Mutations in a minibinder against a DUF1971 domain-containing protein

The target was a DUF1971 domain-containing protein from Pseudomonadota.

Target sequence: MNQKDCLALPPGAQAYKRTPVFTQDTVPAGLLRDHVTREGTWALIHVLEGVVRYRVPGLDVEQDLHPAAAPGVVLPQMPHSVQPVGAVRFFVEFYALQPQEQAGRPGLPSTGLVE

Starting minibinder sequence: SLEELLREIVREIRKHMRAFAYYYRRIVEEGDESAVKLLFRAIYHIRQYFYSYQRLASPEATRRVRRLVKPVRKAYREVLRARGIPYIDDEGPQ

Here is the predicted structure of the unmutated complex.
Amino acid sequence: MNQKDCLALPPGAQAYKRTPVFTQDTVPAGLLRDHVTREGTWALIHVLEGVVRYRVPGLDVEQDLHPAAAPGVVLPQMPHSVQPVGAVRFFVEFYALQPQEQAGRPGLPSTGLVE
Amino acid sequence: SLEELLREIVREIRKHMRAFAYYYRRIVEEGDESAVKLLFRAIYHIRQYFYSYQRLASPEATRRVRRLVKPVRKAYREVLRARGIPYIDDEGPQ
């Protein structure tokens, strides 16, 4: 399996939310360890300055995201993490095929599953 | 034809559901940690085919396939909980 061919937003996915811009000092600790988005939620990791190391262990992905690279693609319910490499500025933009339904749901682990 | 494509997508979903079930049993019954990555890959494939199906099929047909995959979705949630992997998706990290 070619992981690069598998890391893409599905056709028709629409952005419905974005985070504030994080720095190495403001990035929430939860992003620095393995975590998932809920079912039906993709994301793009946009690095504005510096380097963010992006890991997806299940797909054997480890890549350095930077402003000249394509955004990192986050797949629904796929464990992943980020690690700032020095000083950074980055944000996360969330996508869904049914954005109105996803926008209203909480982000807690046990409540994010699509029925 | 569209109908043939939809049937092929369901066949792929069922194939990966069988793989998921096999890896799930390796993890739960035998403690086989090498199967964890393969479980994650199986759920990834199930999800990719489901979203392809959802794009092409009626809402009613999509609901039937969503019910088909529900046991896998529940089992996967339990694996994530058991391994302490939290959800962080639209309010920022938890």

Every structure and binding outcome described here comes from prediction, and nothing was measured.

Round 1 made R47L+Y76F in the starting design, and the pair was predicted to be neutral. Arg47, on binder helix 2, had formed a salt bridge with target Glu39 and a hydrogen bond to target Gln77, whereas leucine simply rested against Gln77. On binder helix 3, Phe76 kept the tyrosine's packing against Gln77 but lacked the hydroxyl that had bonded to its backbone. Those polar contacts were apparently dispensable, or were offset by new packing from binder Tyr51, Ile85 and Ile88.

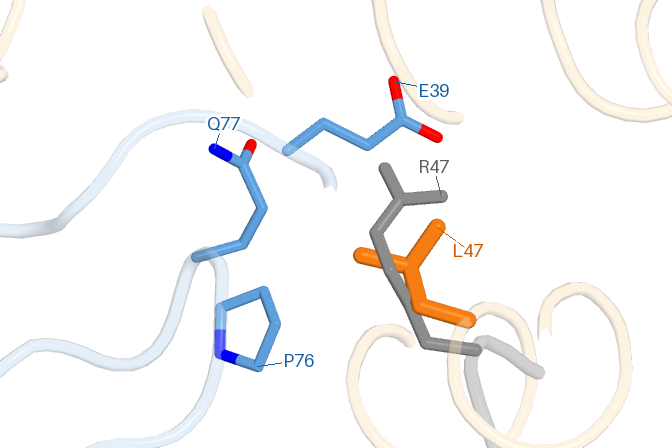
R47L with target Glu39, Pro76 and Gln77, showing the old side chain in gray, the new one in orange and target residues in blue. The close-ups each come from a single predicted structure, whose polar contacts are dashed; some don't hold up in repeat predictions, and the text doesn't count them.

In round 2, Y76Q+P93D left predicted binding about the same. Binder Gln76 reproduced both the packing and the backbone hydrogen bond with target Gln77, suggesting that an aromatic ring was not essential there. In the binder's C-terminal loop, Asp93 gave up the proline's contacts with target Pro28 and Leu31, and the binder shifted. The starting design remained the running best.

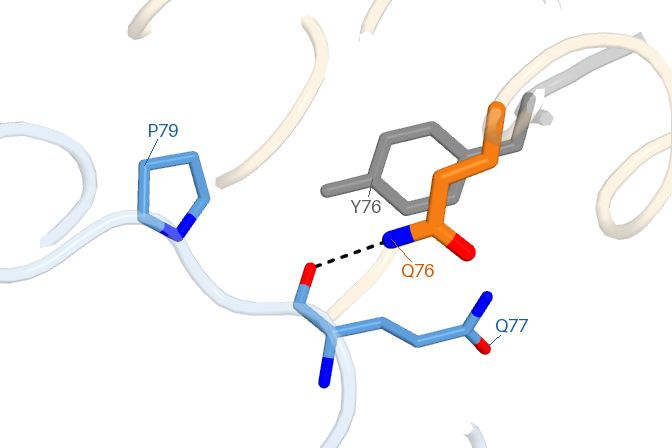
Y76Q beside target Gln77 and Pro79.

Round 3 tried F40I alone, which was predicted to stabilize the complex. Phe40, on binder helix 2, had lain against target Gly58, Met78 and Pro79, and isoleucine retained the methionine and proline contacts. Binder Arg41 gained packing against target Leu59, while binder Arg47 lost its hydrogen bond to target Gln77. The smaller, branched side chain may have fitted this nonpolar patch more comfortably. This variant became the running best.

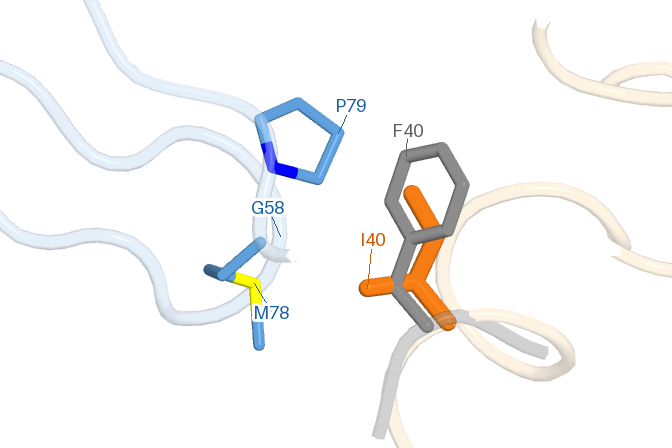
F40I with target Gly58, Met78 and Pro79.

With I85K+Q94S in round 4, predicted binding was far weaker. Binder Ile85, in the loop, had packed against target His35 and Pro79, whereas binder Gln94 had made no lasting contact. The variant could not be placed reliably on the target. A charge at a hydrophobic contact seems the likelier cause, although the two mutations were not separated.

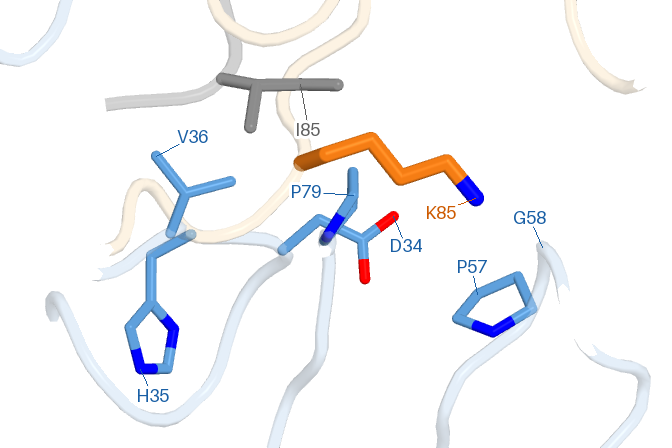
I85K, with the variant overlaid on the earlier design's pose, among target Asp34, His35, Val36, Pro57, Gly58 and Pro79.

L80V, the only mutation in round 5, was predicted to be strongly deleterious. Leu80 had reached from binder helix 3 to target Val36, and with valine there was no dependable bound arrangement. Valine is also hydrophobic, but it is shorter and its branching near the backbone suits helices less well, so either reach or helix stability may have suffered.

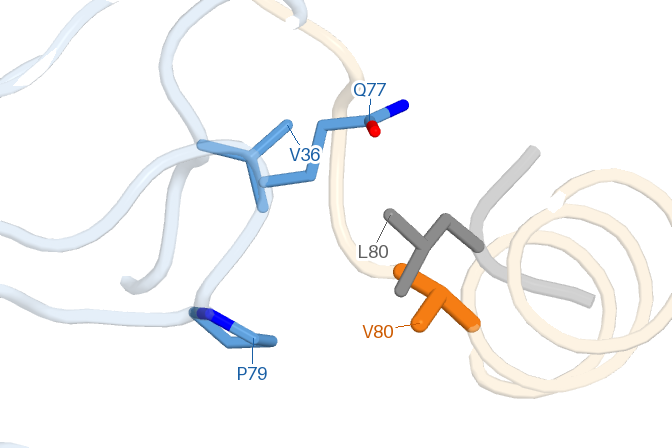
L80V near target Val36, Gln77 and Pro79.

Round 6 combined R47G+D90E and was predicted to destabilize the complex severely. The binder adopted a different pose, in which its Gly47 only grazed target Leu7, replacing the arginine's salt bridge with Glu39 and packing against Gln77. In the binder loop, Asp90 had packed against target Lys17 and Phe94 and bonded to Lys17 through its backbone, but Glu90 held no consistent contact. Glycine may have loosened the helix, or the longer acid may have fitted poorly.

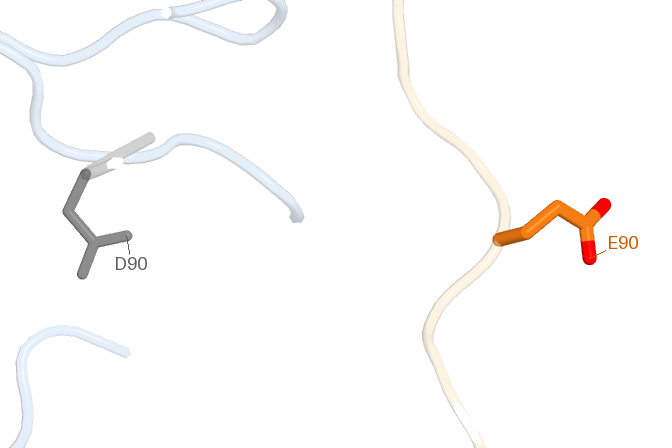
D90E, with the old binder overlaid on the new pose and no target residue near enough to draw.

Round 7 made D90L by itself, and predicted binding was much weaker. No trustworthy pose emerged to replace the one in which binder Asp90 met target Lys17 and Phe94. Leucine is close to aspartate in shape but uncharged, so the result suggests that this spot, beside target Lys17 and Arg38, favored an acidic or at least polar side chain.

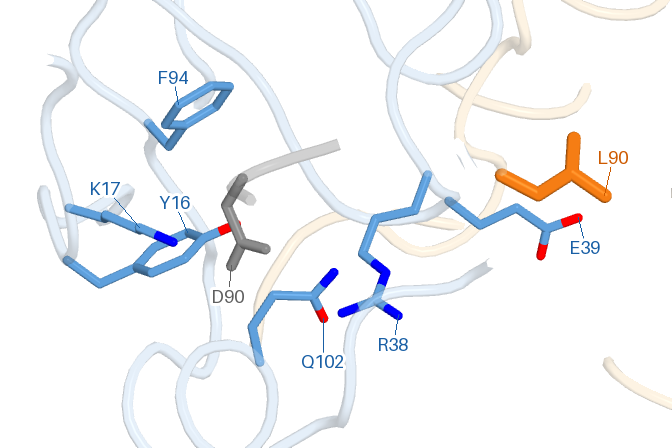
D90L, with the variant overlaid on the earlier design's pose, among target Tyr16, Lys17, Arg38, Glu39, Phe94 and Gln102.

The round 8 pair, R47Y+L80F, was predicted to be highly deleterious. It put aromatic rings where binder Arg47 had met target Glu39 and Gln77 and where binder Leu80 had met target Val36. The binder's placement became uncertain. Crowding at either site is plausible, and together with L80V the result hints that position 80 needed a particular shape as well as hydrophobicity.

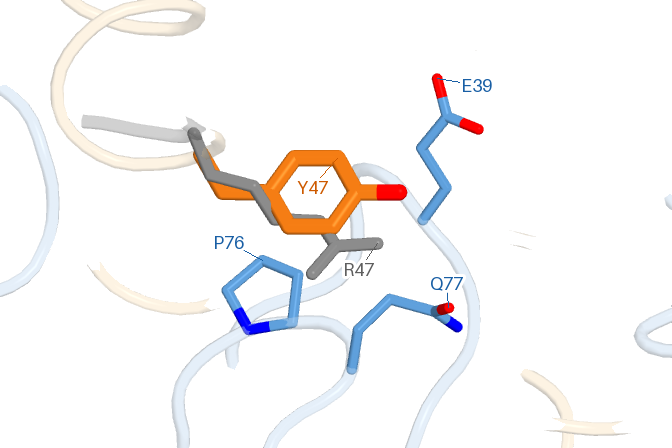
R47Y beside target Glu39, Pro76 and Gln77.

In round 9, Y76S+R77I was predicted to destabilize the complex greatly. On binder helix 3, Tyr76 had packed against target Gln77 and bonded to its backbone, while the binder's own Arg77 had formed a salt bridge with target Glu115. The variant had no well-defined binding mode. Serine may have been too short to do what tyrosine, phenylalanine and glutamine could, but the loss of the arginine's charge could also be responsible.

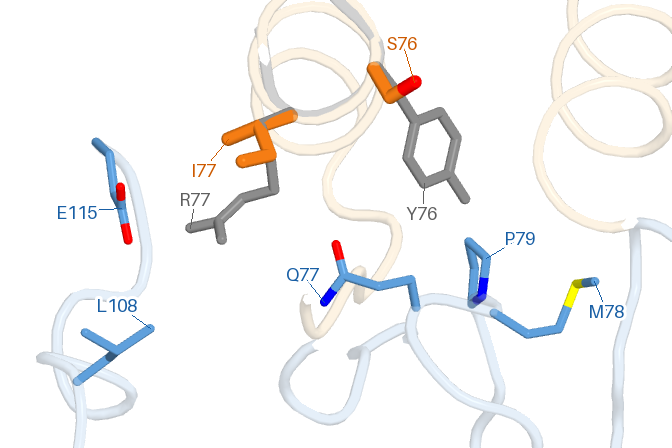
Y76S+R77I, with the variant overlaid on the earlier design's pose, near target Gln77, Met78, Pro79, Leu108 and Glu115.

K37N+Y87D gave far weaker predicted binding in round 10. Lys37, on binder helix 2, had touched target Gly58 and paired with target Asp60, and Tyr87 in the binder loop had covered target Val36, Thr37 and Arg38. The new complex was too uncertain for its contacts to be read. The pair removed a complementary charge and a broad packing surface at once, so neither loss can be singled out.

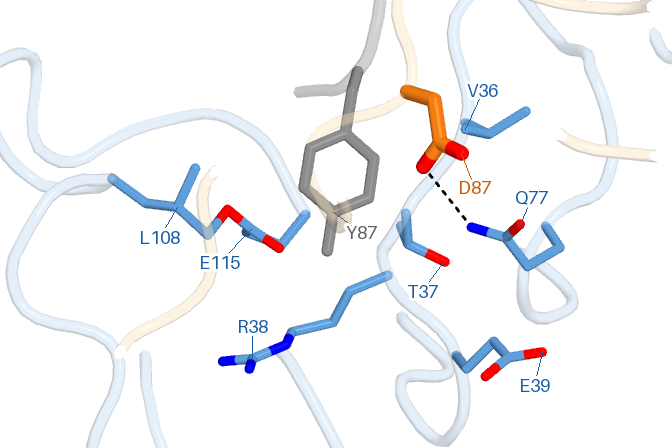
Y87D with target Val36, Thr37, Arg38, Glu39, Gln77, Leu108 and Glu115.

Round 11 introduced R41E+R55K, which was predicted to be severely deleterious. On binder helix 2, Arg41 had bonded to the backbone of target Gly58, packed against Gly58 and Leu59, and formed a salt bridge with Asp60. Binder Arg55 had leaned on target Pro11. No convincing pose was found. Repulsion between the new glutamate and target Asp60 is a reasonable explanation, though the milder lysine substitution was not tested separately.

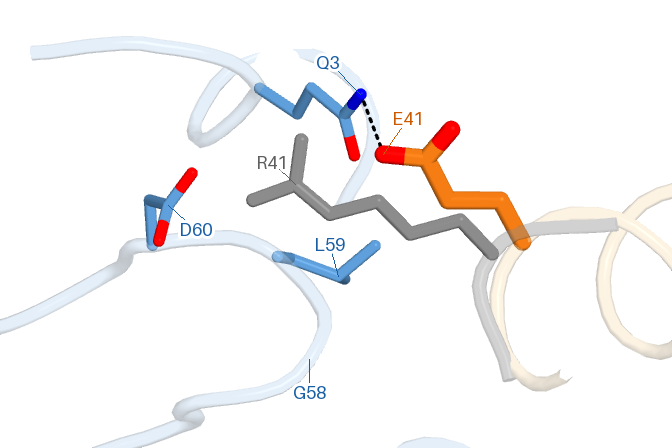
R41E near target Gln3, Gly58, Leu59 and Asp60.

For Y44F+I85V in round 12, predicted binding was much weaker. Tyr44, on binder helix 2, had sat among target Met1, Cys6, Leu75 and Met78 and bonded to the Cys6 backbone, while binder Ile85 had contacted target His35 and Pro79. Removing just a hydroxyl and a methylene left the binder without a reliable placement, which suggests that at least one site depended on a close fit.

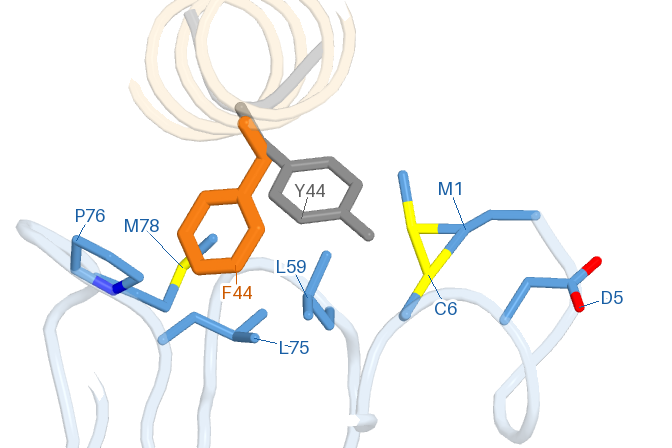
Y44F, with the variant overlaid on the earlier design's pose, among target Met1, Asp5, Cys6, Leu59, Leu75, Pro76 and Met78.

Round 13 tested R55M+R73T, and the pair was predicted to destabilize the complex. Binder Met55 preserved the contact with target Pro11. On binder helix 3, Thr73 only brushed target Glu39 and Gln77, where arginine had packed against Glu39 and formed a salt bridge with it. The binder shifted, and its Arg47 also lost its bridge to Glu39. Threonine may have offered too little surface to replace the arginine.

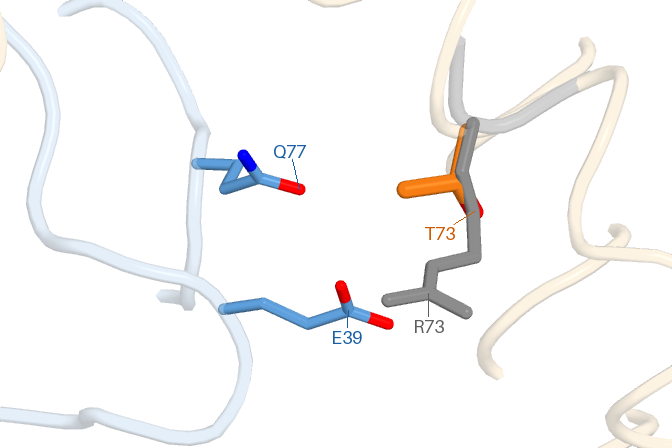
R73T beside target Glu39 and Gln77.

In round 14, Y51I+R73K was predicted to be strongly deleterious. Ile51, on binder helix 2, still packed against target Trp42, and binder Lys73 kept both the packing and the salt bridge with target Glu39. Binder Arg47 even gained a hydrogen bond to the backbone of target Pro76. The contacts do not explain this result. The running best still carried only F40I.

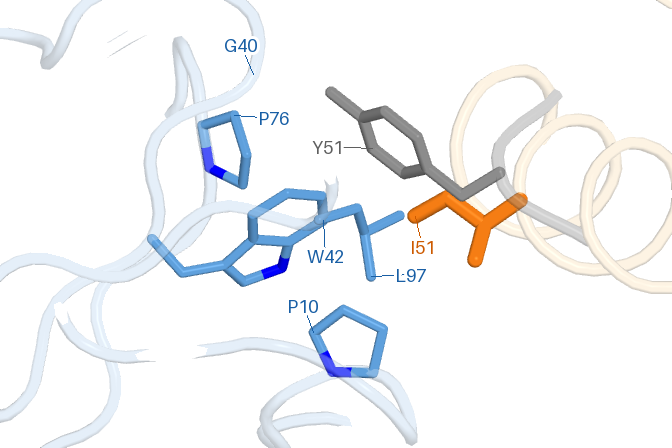
Y51I with target Pro10, Gly40, Trp42, Pro76 and Leu97.

R73W+Y87I, in round 15, was predicted to be beneficial. Binder Trp73 made only glancing contact with target Glu39 and Gln77, and the salt bridges from binder positions 73 and 47 to Glu39 both disappeared. Binder Arg47 moved its packing from target Gln77 to Pro76. Binder Ile87 kept the tyrosine's contacts with target Val36 and Arg38 but not Thr37. These changes offer no clear reason for the gain, but they imply that pairing with Glu39 was unnecessary. Both mutations joined F40I in the running best.

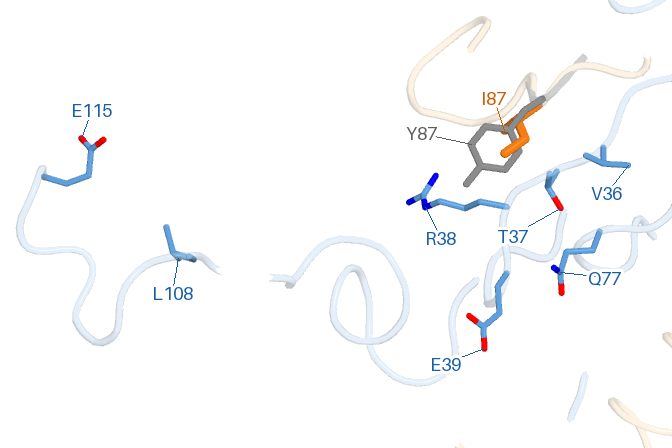
Y87I among target Val36, Thr37, Arg38, Glu39, Gln77, Leu108 and Glu115.

Round 16 made I85N+E91W, and predicted binding was far weaker. Binder Ile85 had packed against target Asp34 and His35, whereas asparagine merely skimmed Asp34, Val36 and Pro79. Binder Trp91 exchanged the glutamate's contact with target Arg38 for a patch of Thr19, Pro20, Phe22, Pro28 and Leu31. The binder shifted and gained some packing elsewhere, but its Asp90 lost target Tyr16 and its Arg47 lost target Pro76. The added hydrophobic contact apparently could not compensate for disturbing the loop.

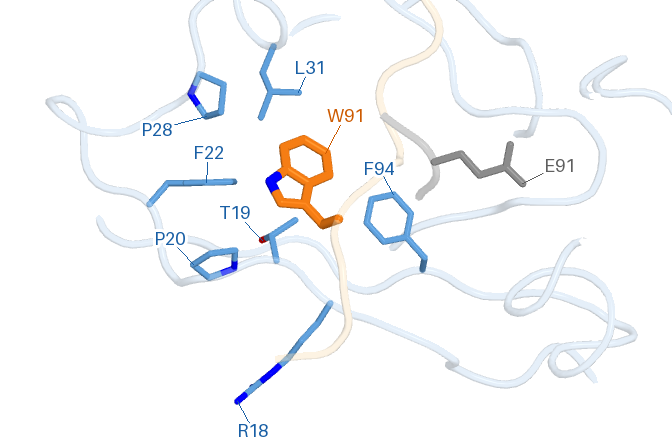
E91W, with the old binder overlaid on the new pose, near target Arg18, Thr19, Pro20, Phe22, Pro28, Leu31 and Phe94.

In round 17, R47N+R66H was predicted to stabilize the complex greatly. Where binder Arg47 had only rested against target Pro76, asparagine formed hydrogen bonds to the Pro76 backbone and to target Gln77. Binder Tyr51 gained packing against target Gly40, and binder Trp73 settled against Gln77. Position 66, on binder helix 3, had no persistent contact before or after. The short amide's fit is therefore the likelier source of the gain, although it was not isolated. Both mutations were kept.

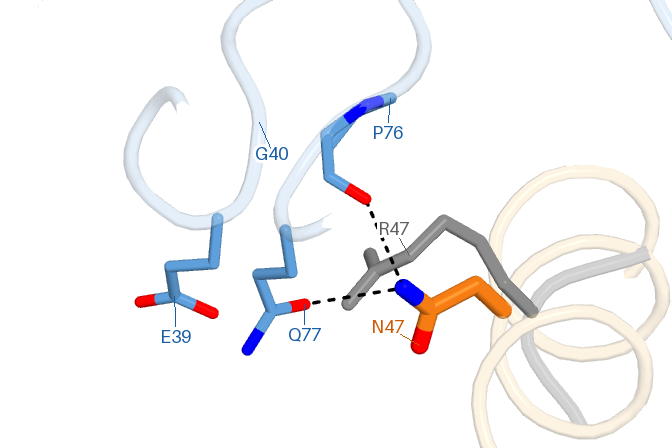
R47N with target Glu39, Gly40, Pro76 and Gln77.

The best design overall carried F40I+R47N+R66H+R73W+Y87I. Its predicted binding was far stronger than that of the starting design, and its interface was modelled with confidence.

Final minibinder sequence: SLEELLREIVREIRKHMRAFAYYYRRIVEEGDESAVKLLIRAIYHINQYFYSYQRLASPEATRRVHRLVKPVWKAYREVLRARGIPIIDDEGPQ

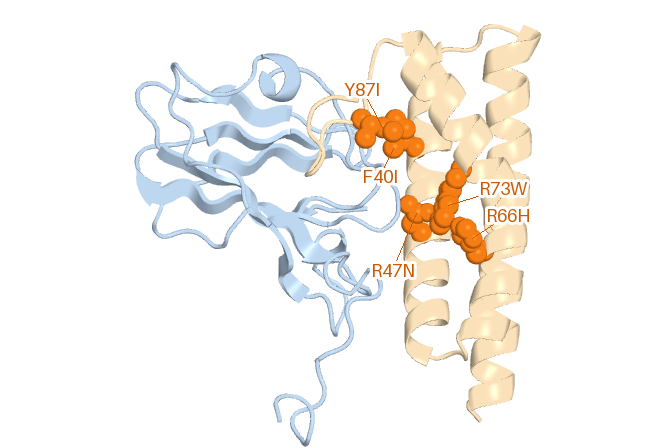
The whole final complex, with the target in pale blue, the binder in pale orange and side chains that differ from the start as orange spheres.

Against this target, the predictions favored a binder that engaged through two helices and an extended loop. On binder helix 2, they favored the positive charges of Lys37 and Arg41 facing target Asp60, a compact hydrophobic Ile40 against target Met78 and Pro79, and a short polar Asn47 bonding to target Pro76 and Gln77. Binder Tyr44 packed around target Leu75 and Met78, and binder Tyr51 covered target Trp42 while bonding to the Gly40 backbone. On binder helix 3, they favored leucine at 80 against target Val36 and accepted tryptophan at 73. Position 76 tolerated tyrosine, phenylalanine or glutamine against target Gln77.

In the binder loop, the preferred arrangement laid nonpolar residues 85 to 88 along target Asp34 to Arg38, with binder Pro86 and Ile88 pairing their backbones with that of target Val36. The binder's acidic Asp89, Asp90 and Glu91 then gathered around target Arg38. The clearest changes to avoid were valine at binder position 80 and leucine at 90, each tested alone. Paired mutations argued less directly against replacing binder Ile85, Tyr44 or Tyr51, or placing an acid at 41 or 87. The predictions did not require a salt bridge to target Glu39, and the design they favored most met that part of the target with aromatic packing and neutral hydrogen bonds.